Successive substitutions in a nanobody against a bacterial DUF1801 domain-containing protein

The target is a DUF1801 domain-containing protein from Bacteria, and the sequence used may be one domain of it: MVALTHGSKSEIQAIRSLILGADPSISEGIKWNAPSFRTTEYFATTNLREKNGVGVVLHLGAKVREIPPGGMTIDDPEKLLQWLAKDRAALALTDMNDFNAKKAAFLGIIRSWITYV
The binder is a nanobody, numbered sequentially along the chain, and it began as: QVQLVESGGGLVQAGGSLRLSCAASGYSLSSYNMGWFRQAPGKEREGVAAMDSNDGDALYADSVKGRFTISRDKGKNTVYLQMDSLKPEDTATYYCAAAWISGLFLNYDHWGQGTQVTVSS

Co-folded model of the target and the binder:
């Protein structure tokens, strides 16, 4: 486990609690040398190297899978996600105030994302 | 000091195959998430394949899934990219890279110099 900076420790714990609380099927582990979360496959990995705060990369894991022809449909009206690929997106949280402002939208995104896992 | 040296690039006909190698020194492959990236002229560098340091699970860009395979040989401290069914749009400079944490095409600290792959039609 990589050592946490003082300013990011609370955010990491909050992210963990939020993701784990989104659905009973979610469990935690280490993947990509970072705290990560899975249902049938790992779908979320913390980015402990985010410049200002902590990030999360959402993905569909390592197994090949089919997704709908139009890609994933994730309702993200607050534009929390930066899409990196058809099946991979990132978001960042600068501090606890930012987390609190984003947590409801983030939770909704997690619940929608895992329907594709 | 971590160093990465790519080799195996070249000119190949569409439909052909190449195998890229990345020799690593200064660290053990089991310590880093390894990745292959590529950059064509006028385009941004993009992730092609990434490999988890511990169990070797791999992640691929959509454009190469089913055609490219990342692998490693811990004994030789070497990572490979097997490229099959090559297309002209795969033409690019290919880079090997290493990330201490949260790879997934992010936070790569160490990079090779690159090797050119050219796919002719």
């Amino acid at each position: 486990m990589v050592a946490l900076t003082h300013g990011s420790k609370s955010e990491i714990q909050a992210i963990r609690s939020l993701i784990l609380g989104a659905d009973p099927s979610i469990s935690e582990g280490i993947k990509w040398n970072a705290p990560s979360f899975r249902t049938t496959e790992y779908f979320a990995t913390t980015n402990l190297r985010e410049k200002n705060g902590v990030g999360v990369v959402l993905h569909l894991g390592a197994k090949v899978r089919e997704i709908p022809p139009g890609g994933m449909t994730i309702d993200d009206p607050e534009k929390l996600l930066q899409w990196l690929a058809k099946d991979r997106a990132a978001l960042a949280l600068t501090d606890m105030n930012d987390f609190n402002a984003k947590k409801a939208a983030f939770l909704g995104i997690i619940r929608s994302w895992i329907t594709y896992v | 000091q971590v160093q990465l040296v790519e080799s195996g690039g070249g000119l190949v006909q569409a439909g052909g195959s190449l195998r890229l190698s990345c020799a690593a020194s200064g660290y053990s492959l089991s310590s880093y998430n390894m990745g292959w990236f590529r950059q064509a002229p006028g385009k941004e560098r993009e992730g092609v394949a990434a490999m988890d340091s511990n169990d070797g699970d791999a992640l691929y860009a959509d454009s190469v899934k089913g055609r490219f395979t990342i692998s490693r040989d811990k004994g030789k401290n070497t990572v490979y990219l097997q490229m099959d069914s090559l297309k002209p749009e795969d033409t690019a400079t290919y880079y090997c890279a290493a990330a201490w944490i949260s790879g997934l095409f992010l936070n790569y600290d160490h990079w090779g110099q690159g090797t050119q792959v050219t796919v002719s039609s």
The structures and binding effects described here all came from calculation; none was measured.

The first candidate carried L104E, in the binder's CDR3 loop, and it severely underperformed the starting design in silico. Leu104 had rested against the target's Trp32, Thr45, Val57 and His59. With glutamate, the model could not settle on a trustworthy placement. A likely reason is that a charged side chain is poorly suited to a largely nonpolar contact. The starting design remained the incumbent.

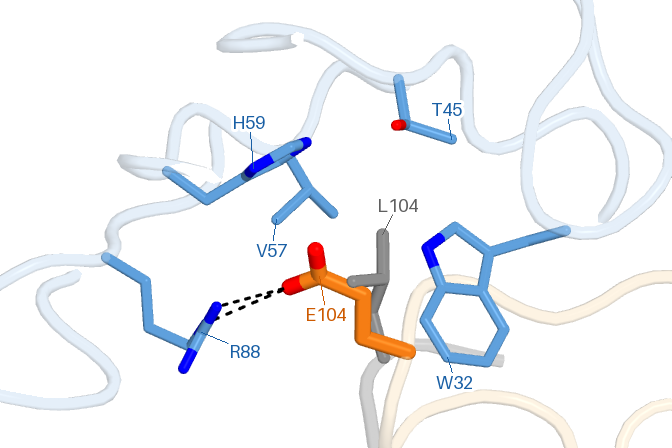
L104E, with the old side chain in gray, the new one in orange and target residues Trp32, Thr45, Val57, His59 and Arg88 in blue. The close-ups each come from a single predicted structure, whose polar contacts are dashed; the discussion ignores those that don't recur across predictions.

N33L, in CDR1, came next, and it was predicted to weaken binding. The binder's Asn33 had used its side chain to hydrogen-bond to the backbone of the target's Trp32 while also lying against that residue. Leu33 kept contact with Trp32 and reached the target's Asn33, but leucine cannot make the polar bond. Binder Ser102 also lost its hydrogen bonds to Trp32 and Thr46, and Ala50 its contact with Trp32. The incumbent stood.

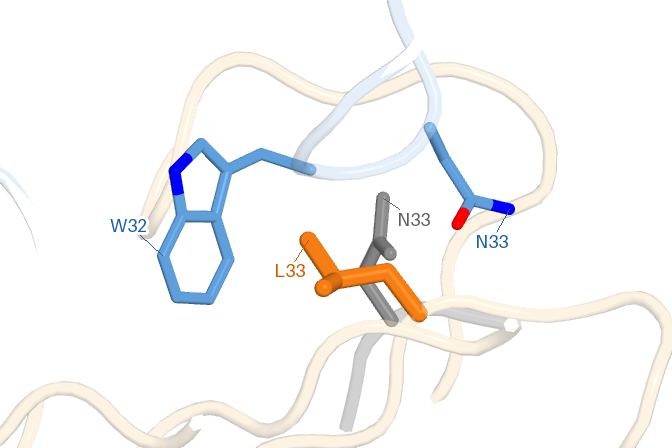
N33L beside target residues Trp32 and Asn33.

With W100T, in CDR3, predicted affinity was higher than the incumbent's, so this candidate took its place. Trp100 had met the target through a backbone hydrogen bond to Asn33, and Thr100 made the same bond. The listed contacts therefore do not explain the gain; they suggest only that this bond does not need the tryptophan side chain.

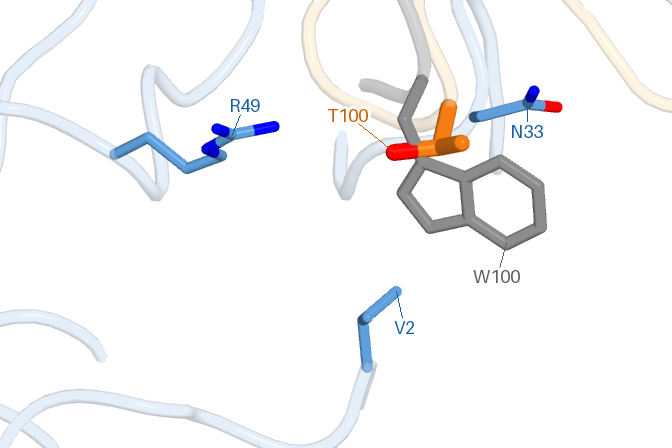
W100T, drawn with target residues Val2, Asn33 and Arg49.

The following candidate combined T100W, L104G and Y108F, all in CDR3, and its modelled interaction was far weaker. No reliable pose emerged. Leu104 had been in contact with Trp32, Thr45 and His59 of the target, and glycine has no side chain to replace it there. Tyr108 had no steady contact to lose. The three substitutions were not separated, so the blame cannot be assigned, and the incumbent was kept.

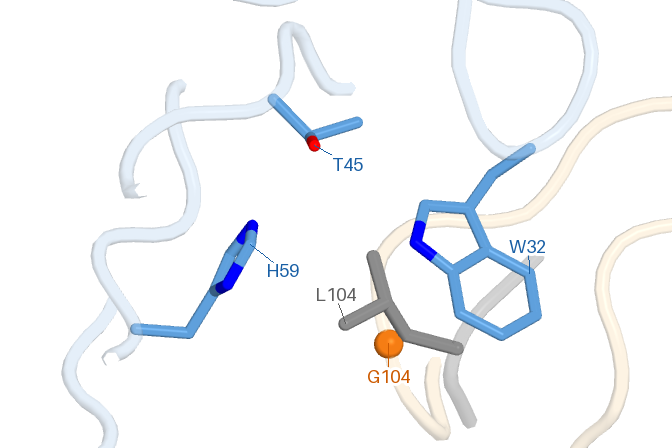
L104G, drawn with target residues Trp32, Thr45 and His59.

S53V in CDR2 was then joined with N107G and D109L in CDR3, a set predicted to be strongly harmful. Ser53 had hydrogen-bonded to the target's Asn33, whereas Val53 merely leaned against it. Asn107 lost its hydrogen bond to Asn47 and most of its contact with Arg49. Asp109 had formed a salt bridge with Arg49, which the uncharged Leu109 could only touch. Lost polar and charged partners probably contributed, though their shares are unknown. The incumbent was unchanged.

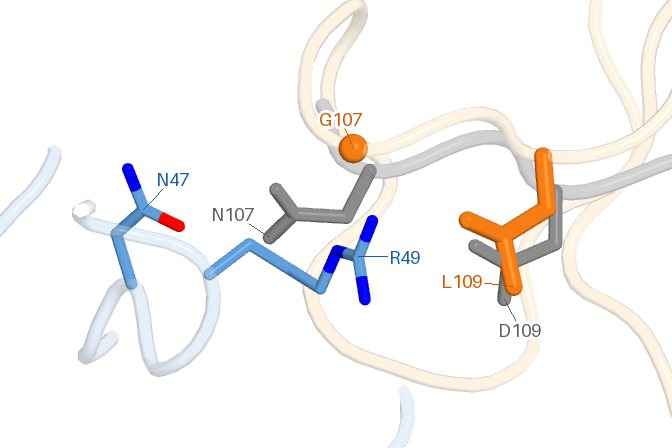
N107G and D109L, drawn with target residues Asn47 and Arg49.

D57L in CDR2, together with T100S and L104Q in CDR3, gave a candidate that fell far below the incumbent in predicted affinity. Asp57 had paired with the target's Lys31 through a salt bridge and also touched Ala62. Leucine cannot supply that negative charge, and glutamine puts a polar group where Leu104 had met Trp32, Thr45 and His59. Either change could plausibly hurt, but the model offered no dependable pose to tell them apart. The incumbent held.

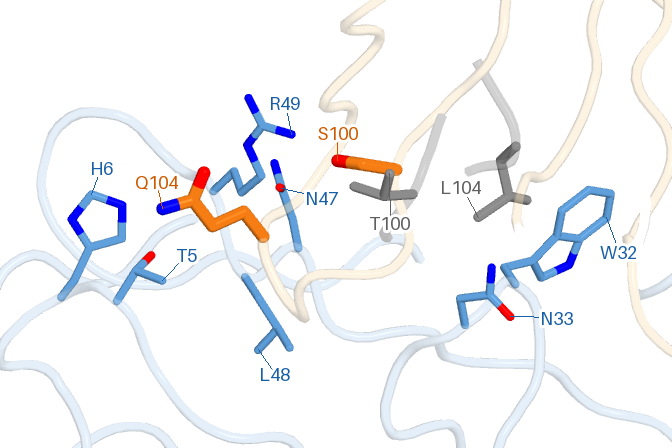
T100S and L104Q laid onto the earlier pose, with target residues Thr5, His6, Trp32, Asn33, Asn47, Leu48 and Arg49.

Another CDR3 set, S102N, L104M and N107T, outperformed the incumbent in silico and replaced it. Asn102 kept Ser102's hydrogen bonds to Trp32, Thr46 and Leu48 and added contact with Asn47 and Arg49, perhaps because its side chain is larger. Met104 stayed against Trp32 and Thr45, exchanging His59 for Val57. Thr107 gave up the hydrogen bond to Asn47 but still touched Arg49, while Ile101 gained a backbone hydrogen bond to Arg49. The benefit belongs to the set, not to any one member.

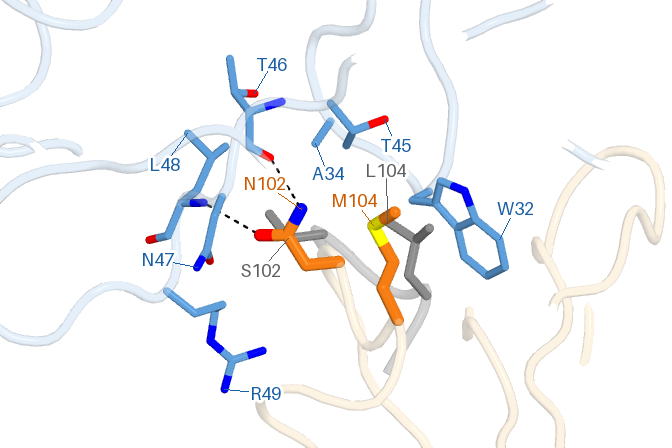
S102N and L104M, drawn with target residues Trp32, Ala34, Thr45, Thr46, Asn47, Leu48 and Arg49.

F105N, L106F and D109T, again in CDR3, made a candidate predicted to bind far more weakly. Phe105 had lain against the target's Arg88; Asn105 only grazed Asn47, Val57 and Leu84. Phe106 made just a slight contact with Arg88. Thr109 lost the salt bridge to Arg49, as expected for an uncharged residue, and Ile101 lost its hydrogen bond there too. New contacts from Asp62 to Ala85 and from Met104 to His59 did not compensate. The incumbent remained, with no single culprit identified.

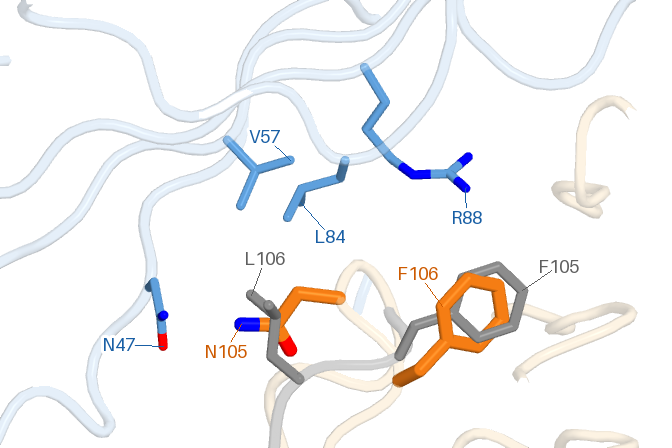
F105N and L106F, drawn with target residues Asn47, Val57, Leu84 and Arg88.

S31R, in CDR1, was predicted to be harmless, roughly matching the incumbent, which was retained. Ser31 had lightly touched the target's Asn33, and Arg31 formed a backbone hydrogen bond to it. The long, charged side chain itself found no listed partner, which may be why little changed.

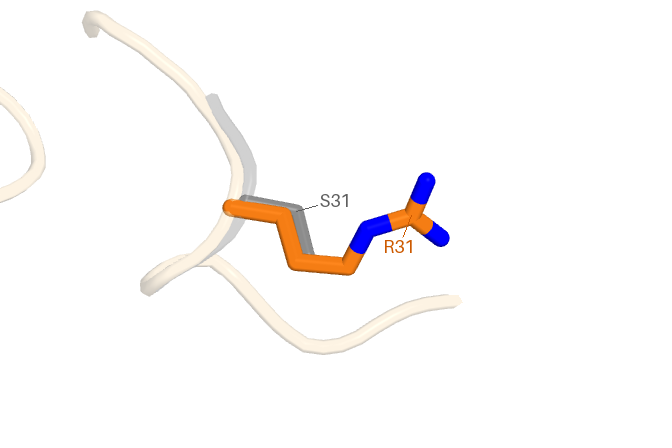
S31R, where no target residue lies close enough to be drawn.

T100A, in CDR3, left predicted affinity about level, and the incumbent stayed. Thr100 and Ala100 both made the backbone hydrogen bond to the target's Asn33. This fits the inference that the contact depends little on the side chain.

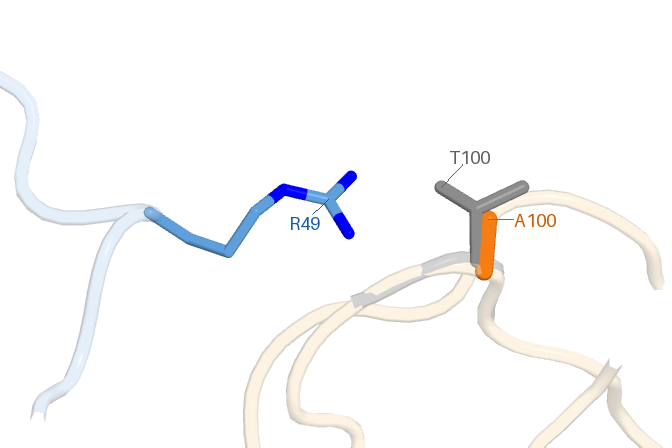
T100A, drawn with target residue Arg49.

One substitution in each loop, N33I, A50R and N102P, made up the next candidate, and the modelled interaction became much weaker. The binder's Asn33 and Asn102 had both used their side chains to hydrogen-bond to target backbone, which isoleucine and proline side chains cannot do. Ala50 had sat against Trp32, where arginine is much bulkier. No credible pose was found, so the individual effects remain unknown. The incumbent was not displaced.

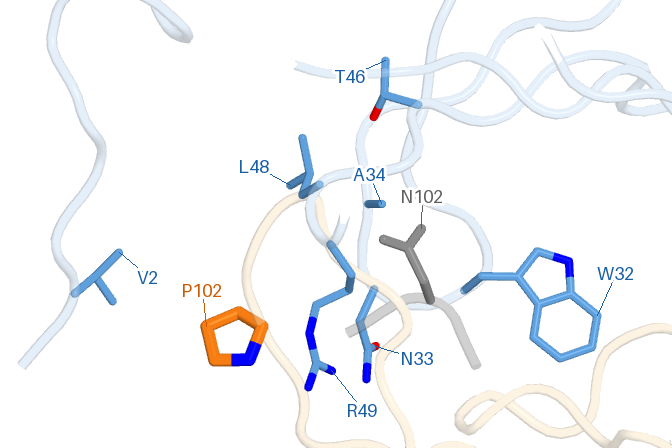
N102P laid onto the earlier pose, with target residues Val2, Trp32, Asn33, Ala34, Thr46, Leu48 and Arg49.

D52E, in CDR2, performed about the same as the incumbent in silico and was not carried forward. Asp52 had touched the target's Lys31 and Trp32. Glu52 did so too, and its side chain also hydrogen-bonded to the Trp32 backbone. Both residues are acidic, which probably explains the tolerance near a lysine.

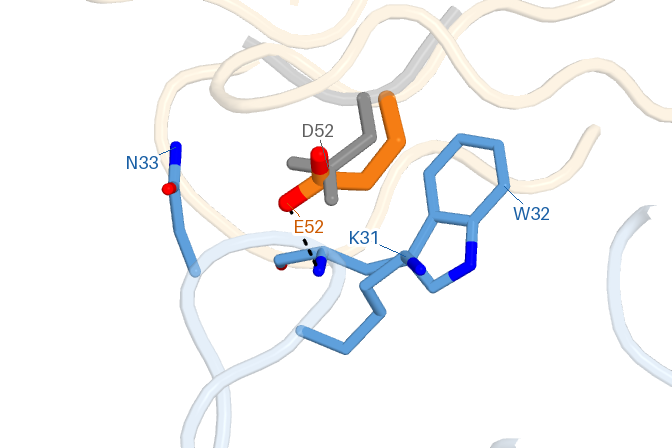
D52E, drawn with target residues Lys31, Trp32 and Asn33.

M104L, in CDR3, produced no clear change in predicted affinity, so the incumbent kept its methionine. Both side chains rested against Trp32, Thr45 and Val57 of the target. Two nonpolar residues of similar size appear interchangeable here.

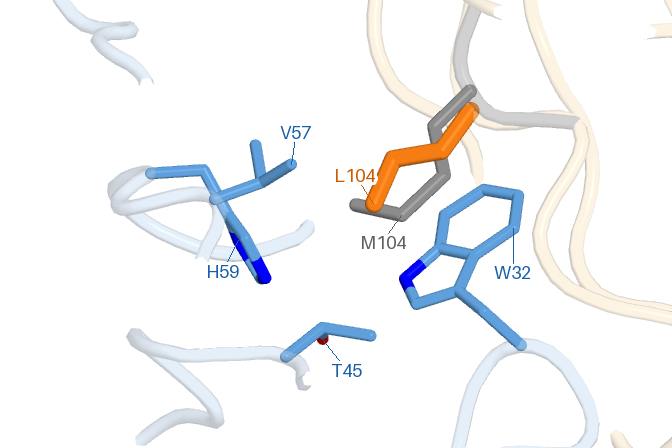
M104L, drawn with target residues Trp32, Thr45, Val57 and His59.

D55R, in CDR2, was predicted to be severely harmful. Asp55 had formed a salt bridge with the target's Lys31. Arginine brings a positive charge towards another positive charge, so repulsion is the likely problem, although the model gave no pose firm enough to show it. The incumbent stayed in place.

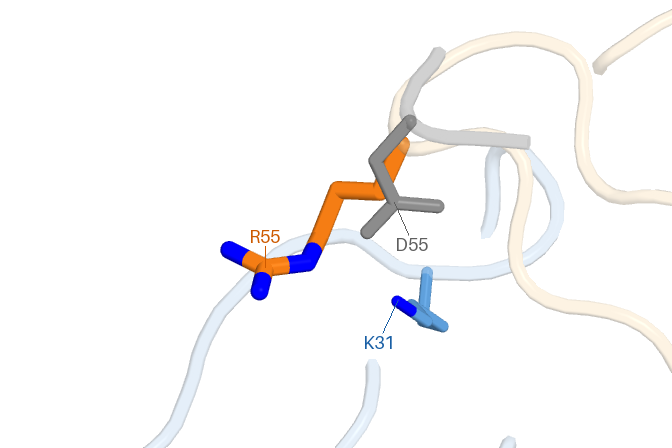
D55R laid onto the earlier pose, with target residue Lys31.

F105L, in CDR3, was predicted to strengthen binding and became the incumbent. Phe105 had lain against the target's Arg88, which Leu105 scarcely reached. Elsewhere, Asp62 gained contact with Ala85 and Leu106 with Leu84. Those gains may have offset the loss, but the contacts do not settle the matter.

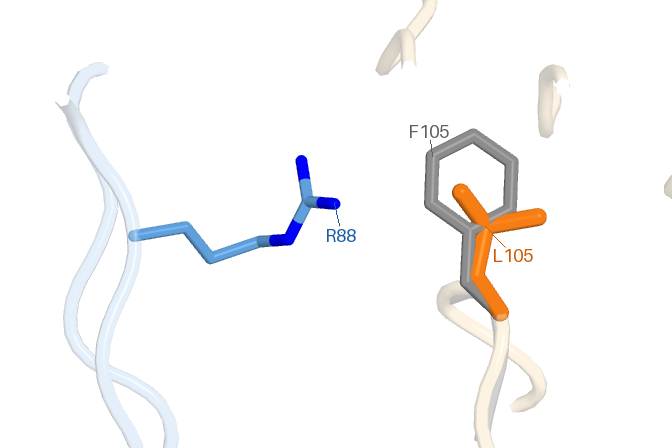
F105L, drawn with target residue Arg88.

I101Y, in CDR3, matched the incumbent closely in predicted affinity and was left behind. Ile101 had touched Val2, Leu48 and Arg49 of the target; Tyr101 exchanged Val2 for Asn33. Both kept the backbone hydrogen bond to Arg49, a plausible reason for the small effect.

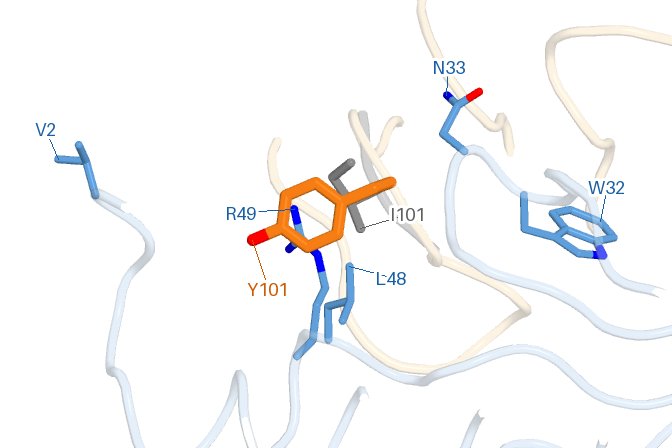
I101Y, drawn with target residues Val2, Trp32, Asn33, Leu48 and Arg49.

S31R in CDR1, with I101L and D109T in CDR3, badly underperformed in silico. S31R had looked harmless alone in an earlier background. Asp109 had held a salt bridge with the target's Arg49 that threonine cannot form, making its loss a reasonable suspect. Without a reliable pose or separate tests, that remains unproven. The incumbent was kept.

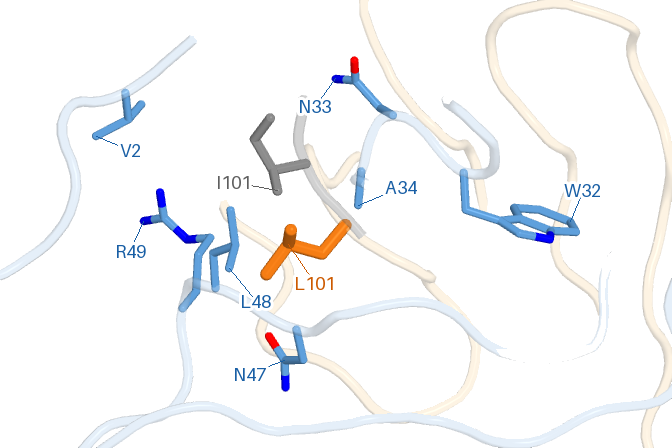
I101L, drawn with target residues Val2, Trp32, Asn33, Ala34, Asn47, Leu48 and Arg49.

D57Y, in CDR2, caused a large drop in predicted affinity. Asp57 had touched Lys31 and Ala62 of the target and formed a salt bridge with Lys31. Tyr57 still touched Lys31 and gained a side-chain hydrogen bond to the backbone of Tyr42, but it has no negative charge to offer the lysine. That loss probably outweighed the new bond, and the incumbent stood.

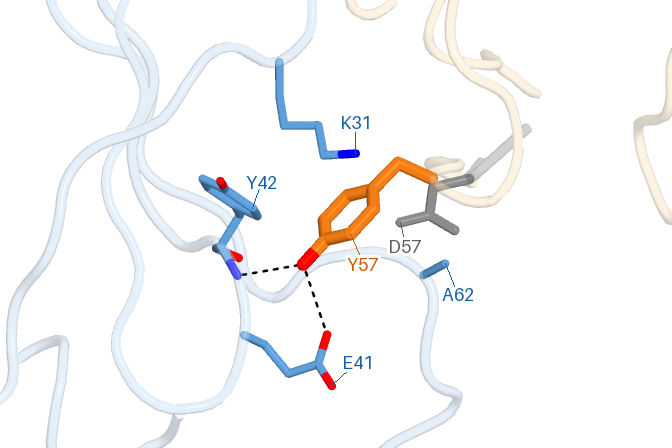
D57Y, drawn with target residues Lys31, Glu41, Tyr42 and Ala62.

The best design overall was therefore the F105L candidate, which also carries W100T, S102N, L104M and N107T. Its predicted affinity was far higher than that of the starting design: QVQLVESGGGLVQAGGSLRLSCAASGYSLSSYNMGWFRQAPGKEREGVAAMDSNDGDALYADSVKGRFTISRDKGKNTVYLQMDSLKPEDTATYYCAAATINGMLLTYDHWGQGTQVTVSS

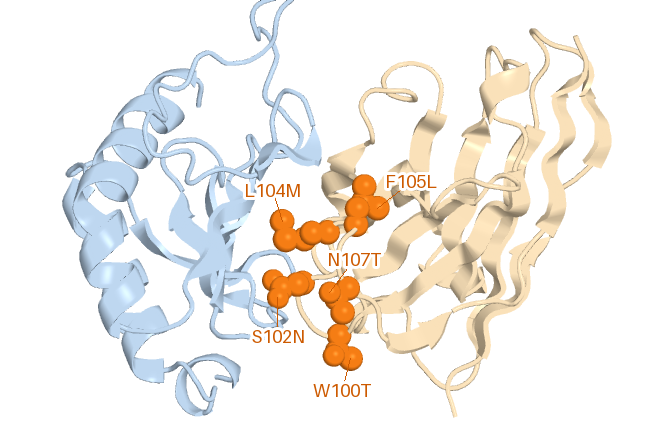
The whole final complex, with the target in pale blue, the binder in pale orange and the side chains changed from the start as orange spheres.

For this target, the predictions favor acidic binder residues facing Lys31. Asp55 and Asp57 form salt bridges with it, and D55R and D57Y were each strongly harmful alone; position 52 accepted either aspartate or glutamate. Asp109 pairs with Arg49 and is worth keeping, although its replacements were tried only in combinations.

Around Trp32, the predictions favor asparagine at binder position 33, where leucine was worse. Position 104 wants a medium-sized nonpolar side chain: leucine and methionine were equivalent, glutamate failed alone, and glycine and glutamine appeared only in failed sets. A small residue at 50 seems prudent, but arginine there was never tested alone.

Elsewhere in CDR3, position 100 works mainly through its backbone; threonine and alanine scored alike, and threonine improved on tryptophan. Position 101 accepted isoleucine or tyrosine, and leucine was preferred to phenylalanine at 105. Asn102 and Thr107 arrived in a favorable set, so their separate value is uncertain. Above all, avoid removing negative charge opposite Lys31 or placing charge at position 104.